# Nanobody mutants against precorrin-2 dehydrogenase

The target is precorrin-2 dehydrogenase from *Eubacterium cellulosolvens*: MTQKPAFPVFLDLSEKKVVVIGGGDLAQKRVSSLLDFAGAIQVISPSVTKELEELAEKGRIGWLRQEYERDRILDADLVLACTDDPSVNNDAYVACKCLGILVNNCSDAKKCDFHFPEVLHRDRLVVGIFDGEQDRTENGALSEKIKGALEAGGH

The starting nanobody, numbered sequentially along the chain: QVQLVESGGSLVQPGGSLRLSCAASGRTSLIFTVGWFRQAPGKEREFVAAINVVDGSTNYADSAKGRFTLSRDNTKNTVYLQMNSLKPDDTAVYYCAATRRWSPTTELEEYDYWGQGTQVTVSS

The predicted pose of the binder on its target:
Amino acid sequence: MTQKPAFPVFLDLSEKKVVVIGGGDLAQKRVSSLLDFAGAIQVISPSVTKELEELAEKGRIGWLRQEYERDRILDADLVLACTDDPSVNNDAYVACKCLGILVNNCSDAKKCDFHFPEVLHRDRLVVGIFDGEQDRTENGALSEKIKGALEAGGH
Amino acid sequence: QVQLVESGGSLVQPGGSLRLSCAASGRTSLIFTVGWFRQAPGKEREFVAAINVVDGSTNYADSAKGRFTLSRDNTKNTVYLQMNSLKPDDTAVYYCAATRRWSPTTELEEYDYWGQGTQVTVSS
Repeated sequence: MTQKPAFPVFLDLSEKKVVVIGGGDLAQKRVSSLLDFAGAIQVISPSVTKELEELAEKGRIGWLRQEYERDRILDADLVLACTDDPSVNNDAYVACKCLGILVNNCSDAKKCDFHFPEVLHRDRLVVGIFDGEQDRTENGALSEKIKGALEAGGH
Repeated sequence: QVQLVESGGSLVQPGGSLRLSCAASGRTSLIFTVGWFRQAPGKEREFVAAINVVDGSTNYADSAKGRFTLSRDNTKNTVYLQMNSLKPDDTAVYYCAATRRWSPTTELEEYDYWGQGTQVTVSS
């Protein structure tokens, strides 16, 4: 059992390829948050949301219309396993660990090499809030206090 | 950082054939589309053809349709332009270009990386 918390960093993703496995609402949310940061985004799914389809038509992302296969992630820098099937997500996680690719398994918070914080910004200030596990009520209350202080902004 | 190197340009007679190669190196995983452009003396650089290197979709200029064929060898990170039935009007410097855009775009300004060019001359 690992005891070390995740270390917070701001990453330059502008020269990184992110592969997103799955095309549902969570995949759409993650893609939307990465659009202005990642060097390239490729979604792998037989079907996607309308919003993802539109992004692909505009050339903002790639959409490889097929089921997940291990040989499709070999050149990824980061992988998000965001399907509705936890067994597919776990297979992608295992493949990534063997390949040394950073992976977020959306079905299991303990199988993630990185996490998506809540991001708040004011002007040039960026704050990422990550409270770890959702069952820790103390951290949730503190996160809400931080959000309140930033949003109040001297008024 | 992506580097592109064209090869295969030469002198051929009208009706002849050439195969141009565009070899990519560096961070090629970021590249979804490779395109060919050409520039004849005294003219602006114009679109010839483009291919998405992941799904194989292509886009050809009207002047290339039926005569030019794109193919790829992803194990070598290389795109080929097979040019058949060459005409004197095909004489130009041919440039390989690459972009992060998924669609095989015709727009020169959407290509981020460019090769140095290879000369194709069609004359008797």

All structures and binding effects here are computed predictions, not measurements.

## Val54 to Met

In the starting nanobody, our first parent, Val54 of CDR2 rests against the target's Leu64. The Met mutant ranks worse and is set aside. It has no reliable docked pose, so we can only guess that this spot suits a compact side chain better than a long, flexible one.

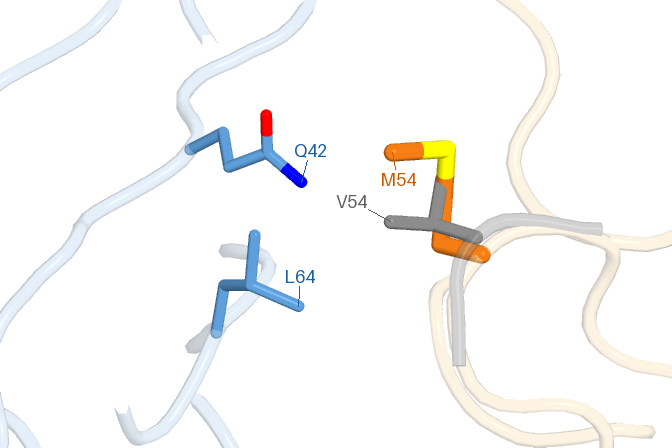
Val54 to Met near target Gln42 and Leu64, with the old side chain gray, the new one orange and target residues blue. In every panel, a dashed line is a polar contact in that particular model; the text counts only contacts that most of the models share.

## Ser29 to Asn, Leu30 to Val, Leu108 to Pro

In CDR1, Ser29 touches target Asp75, and Leu30 lies against target Glu15, Lys16, Lys17 and Gly39. Leu108 in CDR3 makes no stable contact. The combination scores above the parent and replaces it.

Asn29 now packs against target Lys17 and Asp75, with hydrogen bonds to the Asp75 backbone and to Asp77. Val30 sits on target Lys16, Lys17 and Ala40, Pro108 stays out of contact, and the binder's Arg27 comes near the like charge of target Lys16. The new hydrogen bonds are a plausible source of the gain, though the changes cannot be separated.

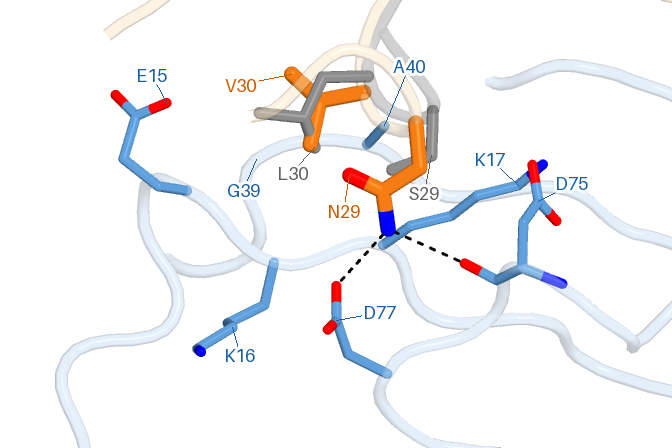
Leu30 to Val and Ser29 to Asn, with target Glu15, Lys16, Lys17, Ala40, Asp75 and Asp77.

## Asn29 to Ser, Val30 to Leu, Arg101 to Tyr

Asn29 and Val30 give up those contacts for their original side chains, while Tyr replaces Arg101, which hydrogen-bonds to the backbone of target Lys58. This is predicted to be very harmful, and the parent stays. No convincing pose emerges. Since the starting design docks with Ser29 and Leu30, Tyr101 is a suspect, but it is not tested alone.

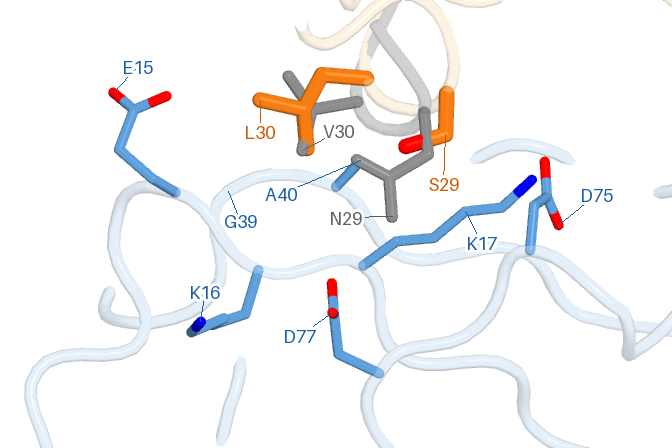
Val30 to Leu and Asn29 to Ser near target Lys16, Lys17, Asp75 and Asp77.

## Thr33 to Val, Arg101 to Ile, Ser103 to Thr

Of these three, only Arg101 holds the target, through its bond to the Lys58 backbone. The mutant ranks better and becomes the parent. Ile101 merely grazes target Gly59, and Val33 and Thr103 have no lasting contact. The arginine's hydrogen bond is evidently dispensable here. All three new residues are beta-branched and might stiffen the loops, but the contacts do not explain the gain.

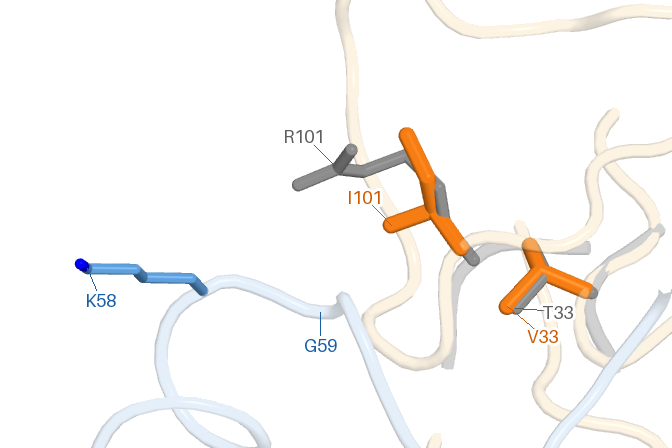
Arg101 to Ile and Thr33 to Val, with target Lys58 and Gly59.

## Asp55 to Asn

Asp55 in CDR2 has no regular partner on the target. Swapping its carboxylate for an amide is computed to be favorable, so Asn55 is carried forward. It makes no contact either, but the binder's Phe32 now reaches target Gly62, and its Trp102 packs on target Gly59 and forms a main-chain hydrogen bond with it. Removing the charge seems to act indirectly, perhaps by letting the loops settle closer.

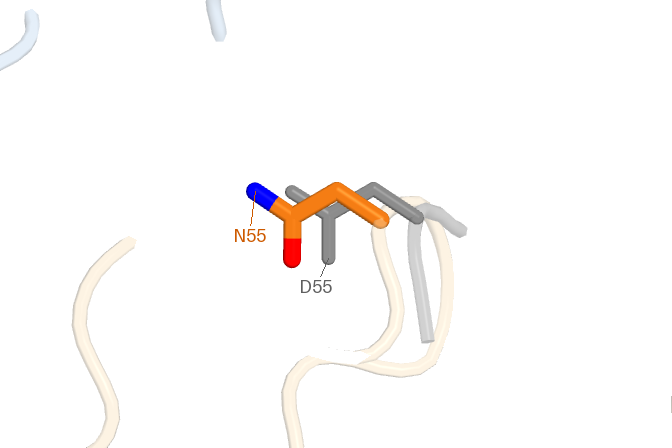
Asp55 to Asn, with no target residue near enough to draw.

## Thr105 to Pro

Thr105 in CDR3 also sits clear of the target. With proline here the design scores below the parent, and Thr stays. Pro105 touches nothing on the target, yet the binder's Phe32 loses target Gln42 and Gly62. Proline restricts the backbone, and a reshaped CDR3 could disturb the neighboring CDR1.

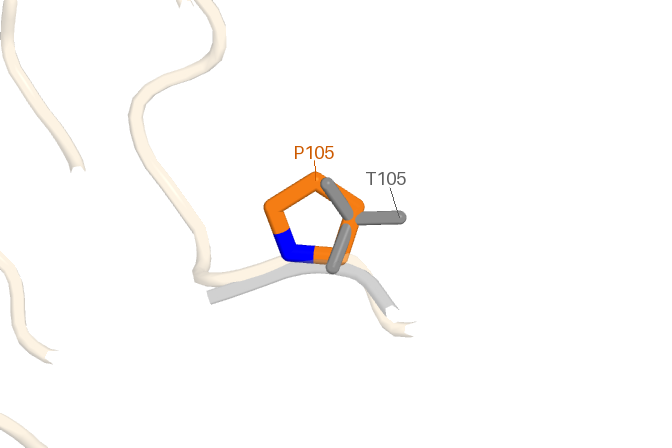
Thr105 to Pro, with no target residue in drawing range.

## Asn29 to Asp, Trp102 to Asp, Tyr113 to Phe

Asn29 bonds to target Asp75 and Asp77. Trp102 covers target Gly59, Ile61, Gly62 and Trp63, while Tyr113 only brushes target Glu15. The mutant ranks far worse and is dropped, with no dependable pose to inspect. Either aspartate could be responsible: one would face two acidic target residues, and the other trades a broad aromatic surface for a small charged group.

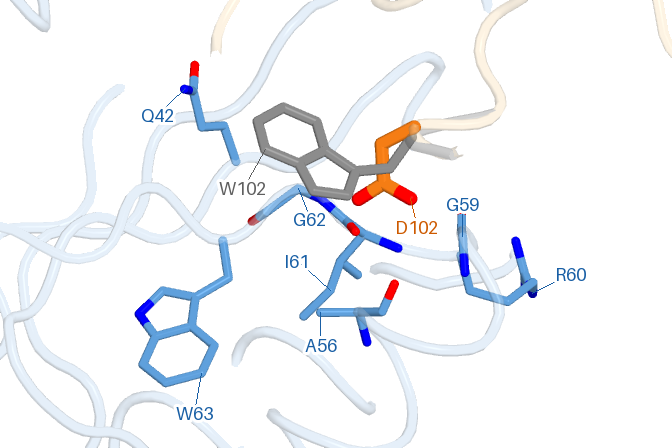
Trp102 to Asp, overlaid on the parent's pose, with target Gly59, Ile61, Gly62 and Trp63.

## Arg27 to Tyr, Val30 to Thr, Thr103 to Ser

Arg27 hydrogen-bonds to the backbone of target Glu15 and forms a salt bridge with target Asp77, despite the nearby Lys16. Val30 contacts target Lys16 and Ala40, and Thr103 skims target Ala56, Glu57 and Gly59. These changes are computed to be strongly unfavorable and are not kept.

Thr30 sits much as Val did, but Tyr27 and Ser103 have no stable contacts. The binder's Trp102 also lets go of target Gly59, and its Phe32 of target Gln42. Losing the arginine's polar anchoring probably contributes.

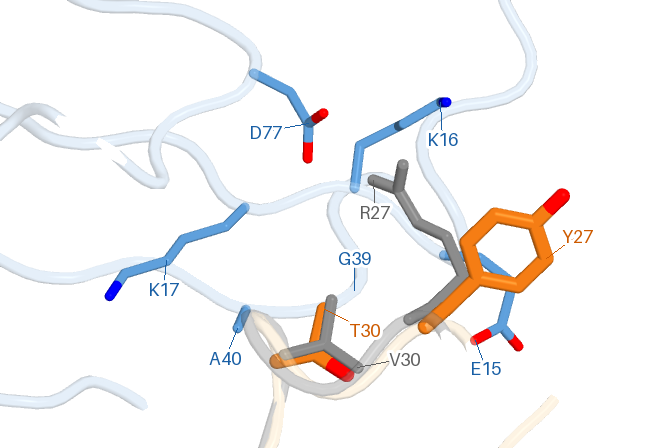
Val30 to Thr and Arg27 to Tyr, with target Glu15, Lys16, Lys17, Ala40 and Asp77.

## Ile101 to Phe

In the current parent, Ile101 lies against target Gly59. Phe is predicted to be harmful, so Ile remains. The ring reaches both Lys58 and Gly59 on the target, but the binder's Phe32 slips off target Gln42 and Gly62. An aromatic ring here may gain local contact at the cost of the fit elsewhere.

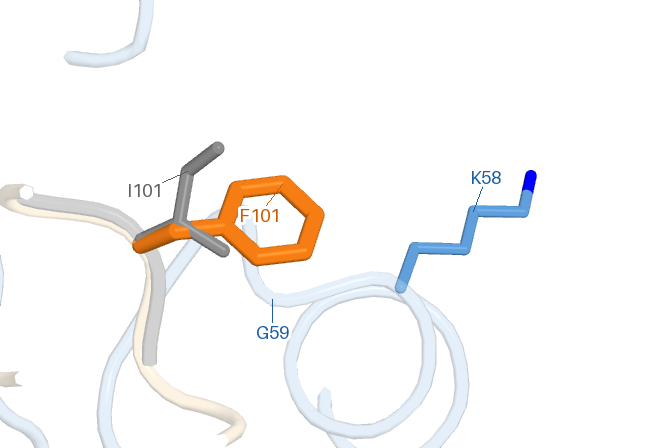
Ile101 to Phe beside target Lys58 and Gly59.

## Arg27 to Glu, Trp102 to Phe, Thr103 to Leu

This mutant alters Arg27, with its links to target Glu15 and Asp77, Trp102, which spans target Gly59 and Ile61 to Trp63, and the lightly touching Thr103. It scores far below the parent, which stands.

Glu27 puts a negative charge against target Glu15. Phe102 keeps the main-chain bond to target Gly59 but packs only on Ile61 and Gly62, and the binder's Phe32 again loses target Gln42 and Gly62. Repulsion and the smaller ring probably outweigh the new contacts, Leu103 on target Gly59 and Val30 on target Glu15.

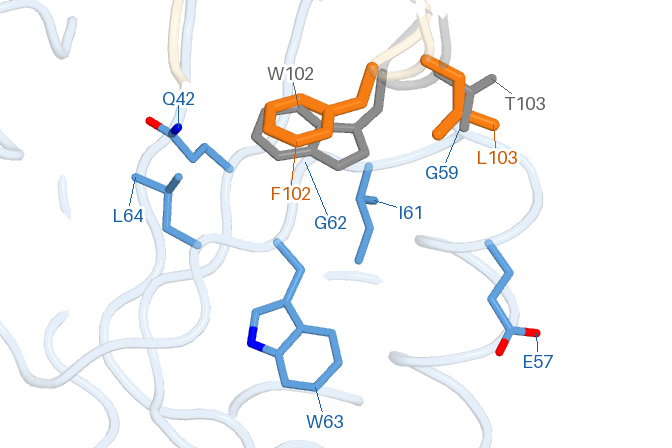
Trp102 to Phe and Thr103 to Leu near target Gly59, Ile61, Gly62 and Trp63.

## Asn29 to His

Asn29 packs on target Lys17 and Asp75 and hydrogen-bonds to both Asp77 and the Asp75 backbone. Histidine ranks much worse and is not adopted. It preserves the packing and the Asp77 bond but misses the Asp75 backbone, and the binder's Phe32 loses target Gly62. As a lone change, this is the best evidence that the amide's size and bonding geometry matter.

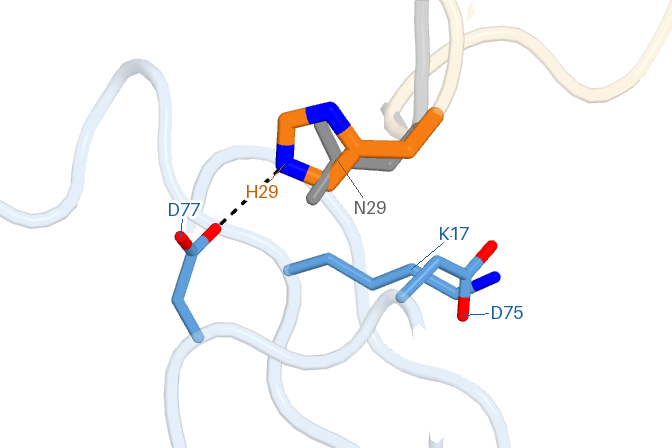
Asn29 to His among target Lys17, Asp75 and Asp77.

## Asn29 to Ser, Ile101 to Arg, Asp112 to Asn

Asn29, bonded to the two target aspartates, and Ile101, on target Gly59, revert to their starting identities. Asp112 has no persistent contact. The set is predicted to be very harmful, leaving the parent in place. Arg101 regains the backbone of target Lys58, and Asn112 stays out of contact. Ser29 still packs but makes neither hydrogen bond, a likely cost given the histidine result.

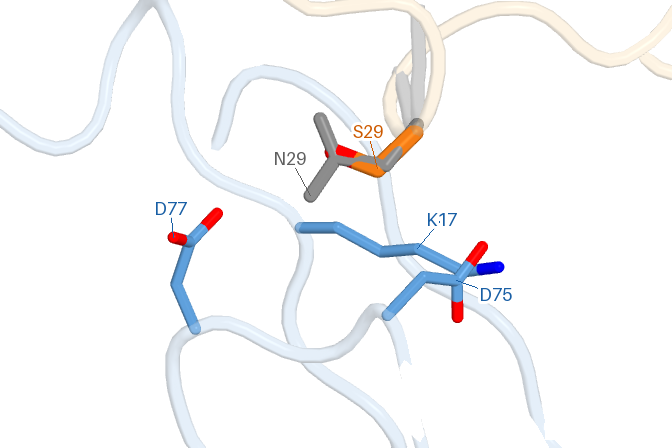
Asn29 to Ser, with target Lys17, Asp75 and Asp77.

## Pro104 to Leu

Pro104 in CDR3 does not engage the target. The Leu mutant scores above the parent and takes its place. Leu104 makes no stable contact either, so the contacts offer no explanation, although removing a proline could let the loop relax.

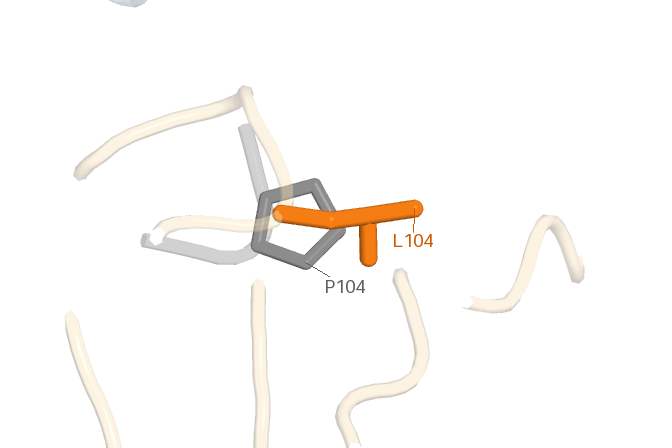
Pro104 to Leu, with no target residue close enough to show.

## Asn29 to Lys, Ile101 to Thr, Thr103 to Ala

Asn29 retains its bonds to target Asp75 and Asp77 in this parent, and Ile101 and Thr103 both rest on target Gly59. The mutant is computed to be highly unfavorable and is discarded. Lys29 makes a salt bridge with target Asp77 but, like His and Ser, lacks the bond to the Asp75 backbone. Thr101 still meets target Gly59, whereas Ala103 hardly does and Trp102 stops packing there. The added charge pair apparently cannot offset these losses.

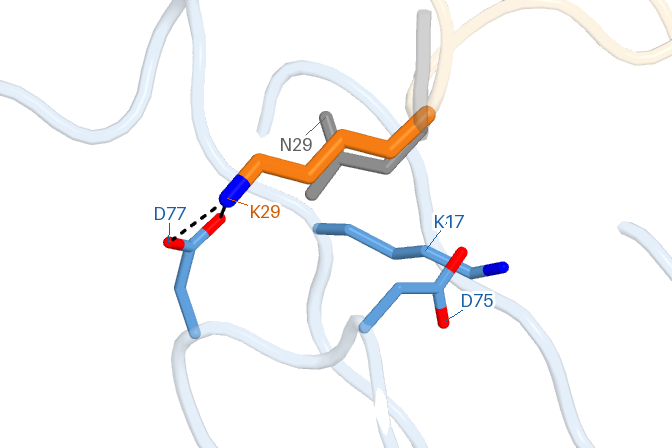
Asn29 to Lys near target Lys17, Asp75 and Asp77.

## Phe32 to Tyr, Arg100 to Lys, Tyr113 to Leu

Phe32 lies on target Ala40, Gln42 and Gly62. Arg100 bonds to the backbone of target Ser14 and pairs with Glu15, which Tyr113 just brushes. Together the changes rank far worse, and the parent is retained. Without a trustworthy pose the cause is uncertain. The added hydroxyl may crowd the ring's site, or lysine may fail to bridge two partners as a guanidinium group can.

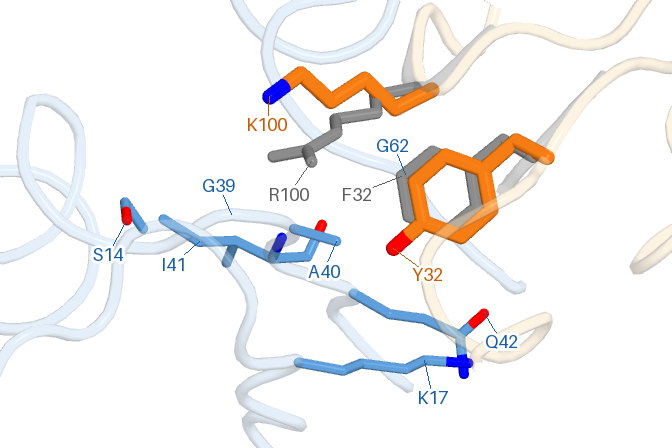
Phe32 to Tyr and Arg100 to Lys, with target Ser14, Ala40, Gln42 and Gly62.

## Arg27 to Asn, Phe32 to Leu, Ile101 to Asn

Arg27 now bonds only to the backbone of target Glu15, still close to Lys16. Phe32 covers target Ala40, Gln42 and Gly62, and Ile101 touches target Gly59. The mutant falls far below the parent and goes no further. It cannot be placed with confidence, perhaps because three contacts weaken at once.

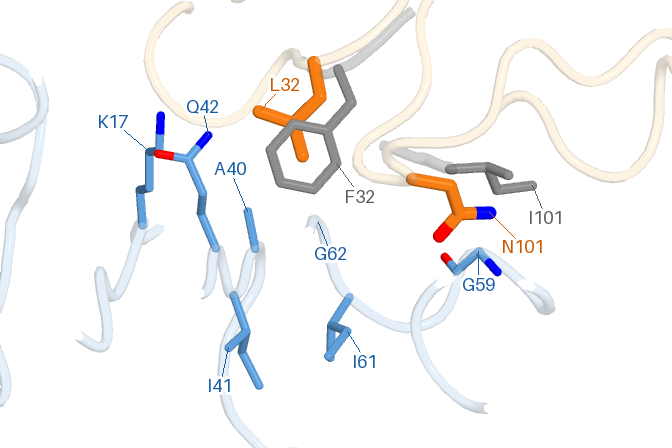
Phe32 to Leu and Ile101 to Asn, with target Ala40, Gln42, Gly59 and Gly62.

## Val30 to Ile, Phe32 to His, Thr103 to Gly

Val30 sits on target Lys16 and Ala40, Phe32 on target Ala40, Gln42 and Gly62, and Thr103 on target Gly59. The predicted effect is very harmful, so the parent is unchanged. Ile30 adds target Glu15, but His32 only skims target Ala40, Ile41 and Gly62. Gly103 scarcely reaches target Gly59, and Ile101 loses it. Thinner packing at both sites is the likely problem.

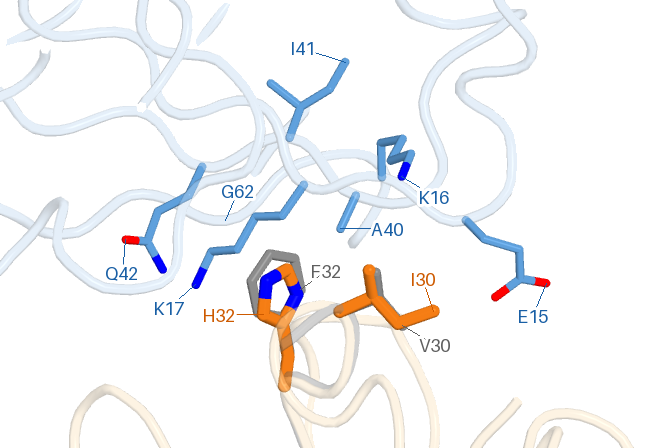
Val30 to Ile and Phe32 to His near target Glu15, Lys16, Ala40, Gln42 and Gly62.

## What this target wants from a binder

The best design is the Pro104 to Leu mutant, which ranks far better than the start and has a confidently predicted interface. It carries Asn29, Val30, Val33, Asn55, Ile101, Thr103, Leu104 and Pro108.

Its sequence: QVQLVESGGSLVQPGGSLRLSCAASGRTNVIFVVGWFRQAPGKEREFVAAINVVNGSTNYADSAKGRFTLSRDNTKNTVYLQMNSLKPDDTAVYYCAATRIWTLTTEPEEYDYWGQGTQVTVSS

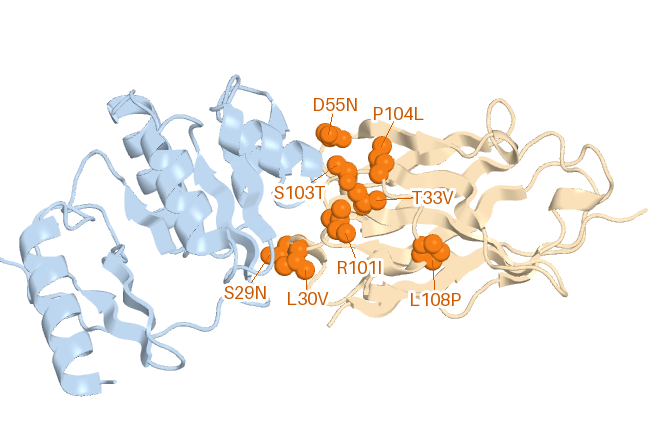
The final complex, with the target pale blue, the binder pale orange and side chains that differ from the start as orange spheres.

On the target's charged patch, the predictions favor precise hydrogen bonding. The clearest case is the binder's Asn29, whose amide serves both Asp77 and the Asp75 backbone. Arginines at binder positions 27 and 100 engage target Glu15, and Arg100 also holds the Ser14 backbone.

Along the target's strands, they favor aromatic packing, with the binder's Phe32 on Ala40, Gln42 and Gly62 and its Trp102 across Gly59 and Ile61 to Trp63. Compact branched residues complete the fit: Val30 on target Lys16 and Ala40, Val54 on target Leu64, and Ile101 and Thr103 on target Gly59. Away from the target, neutral Asn55 and Leu104 are each predicted to help.

Single changes argue against His29, Met54, Phe101 and Pro105 in the binder. Combined changes suggest, less firmly, avoiding acidic residues at 27 and 29 and smaller or more polar side chains at 32 and 102.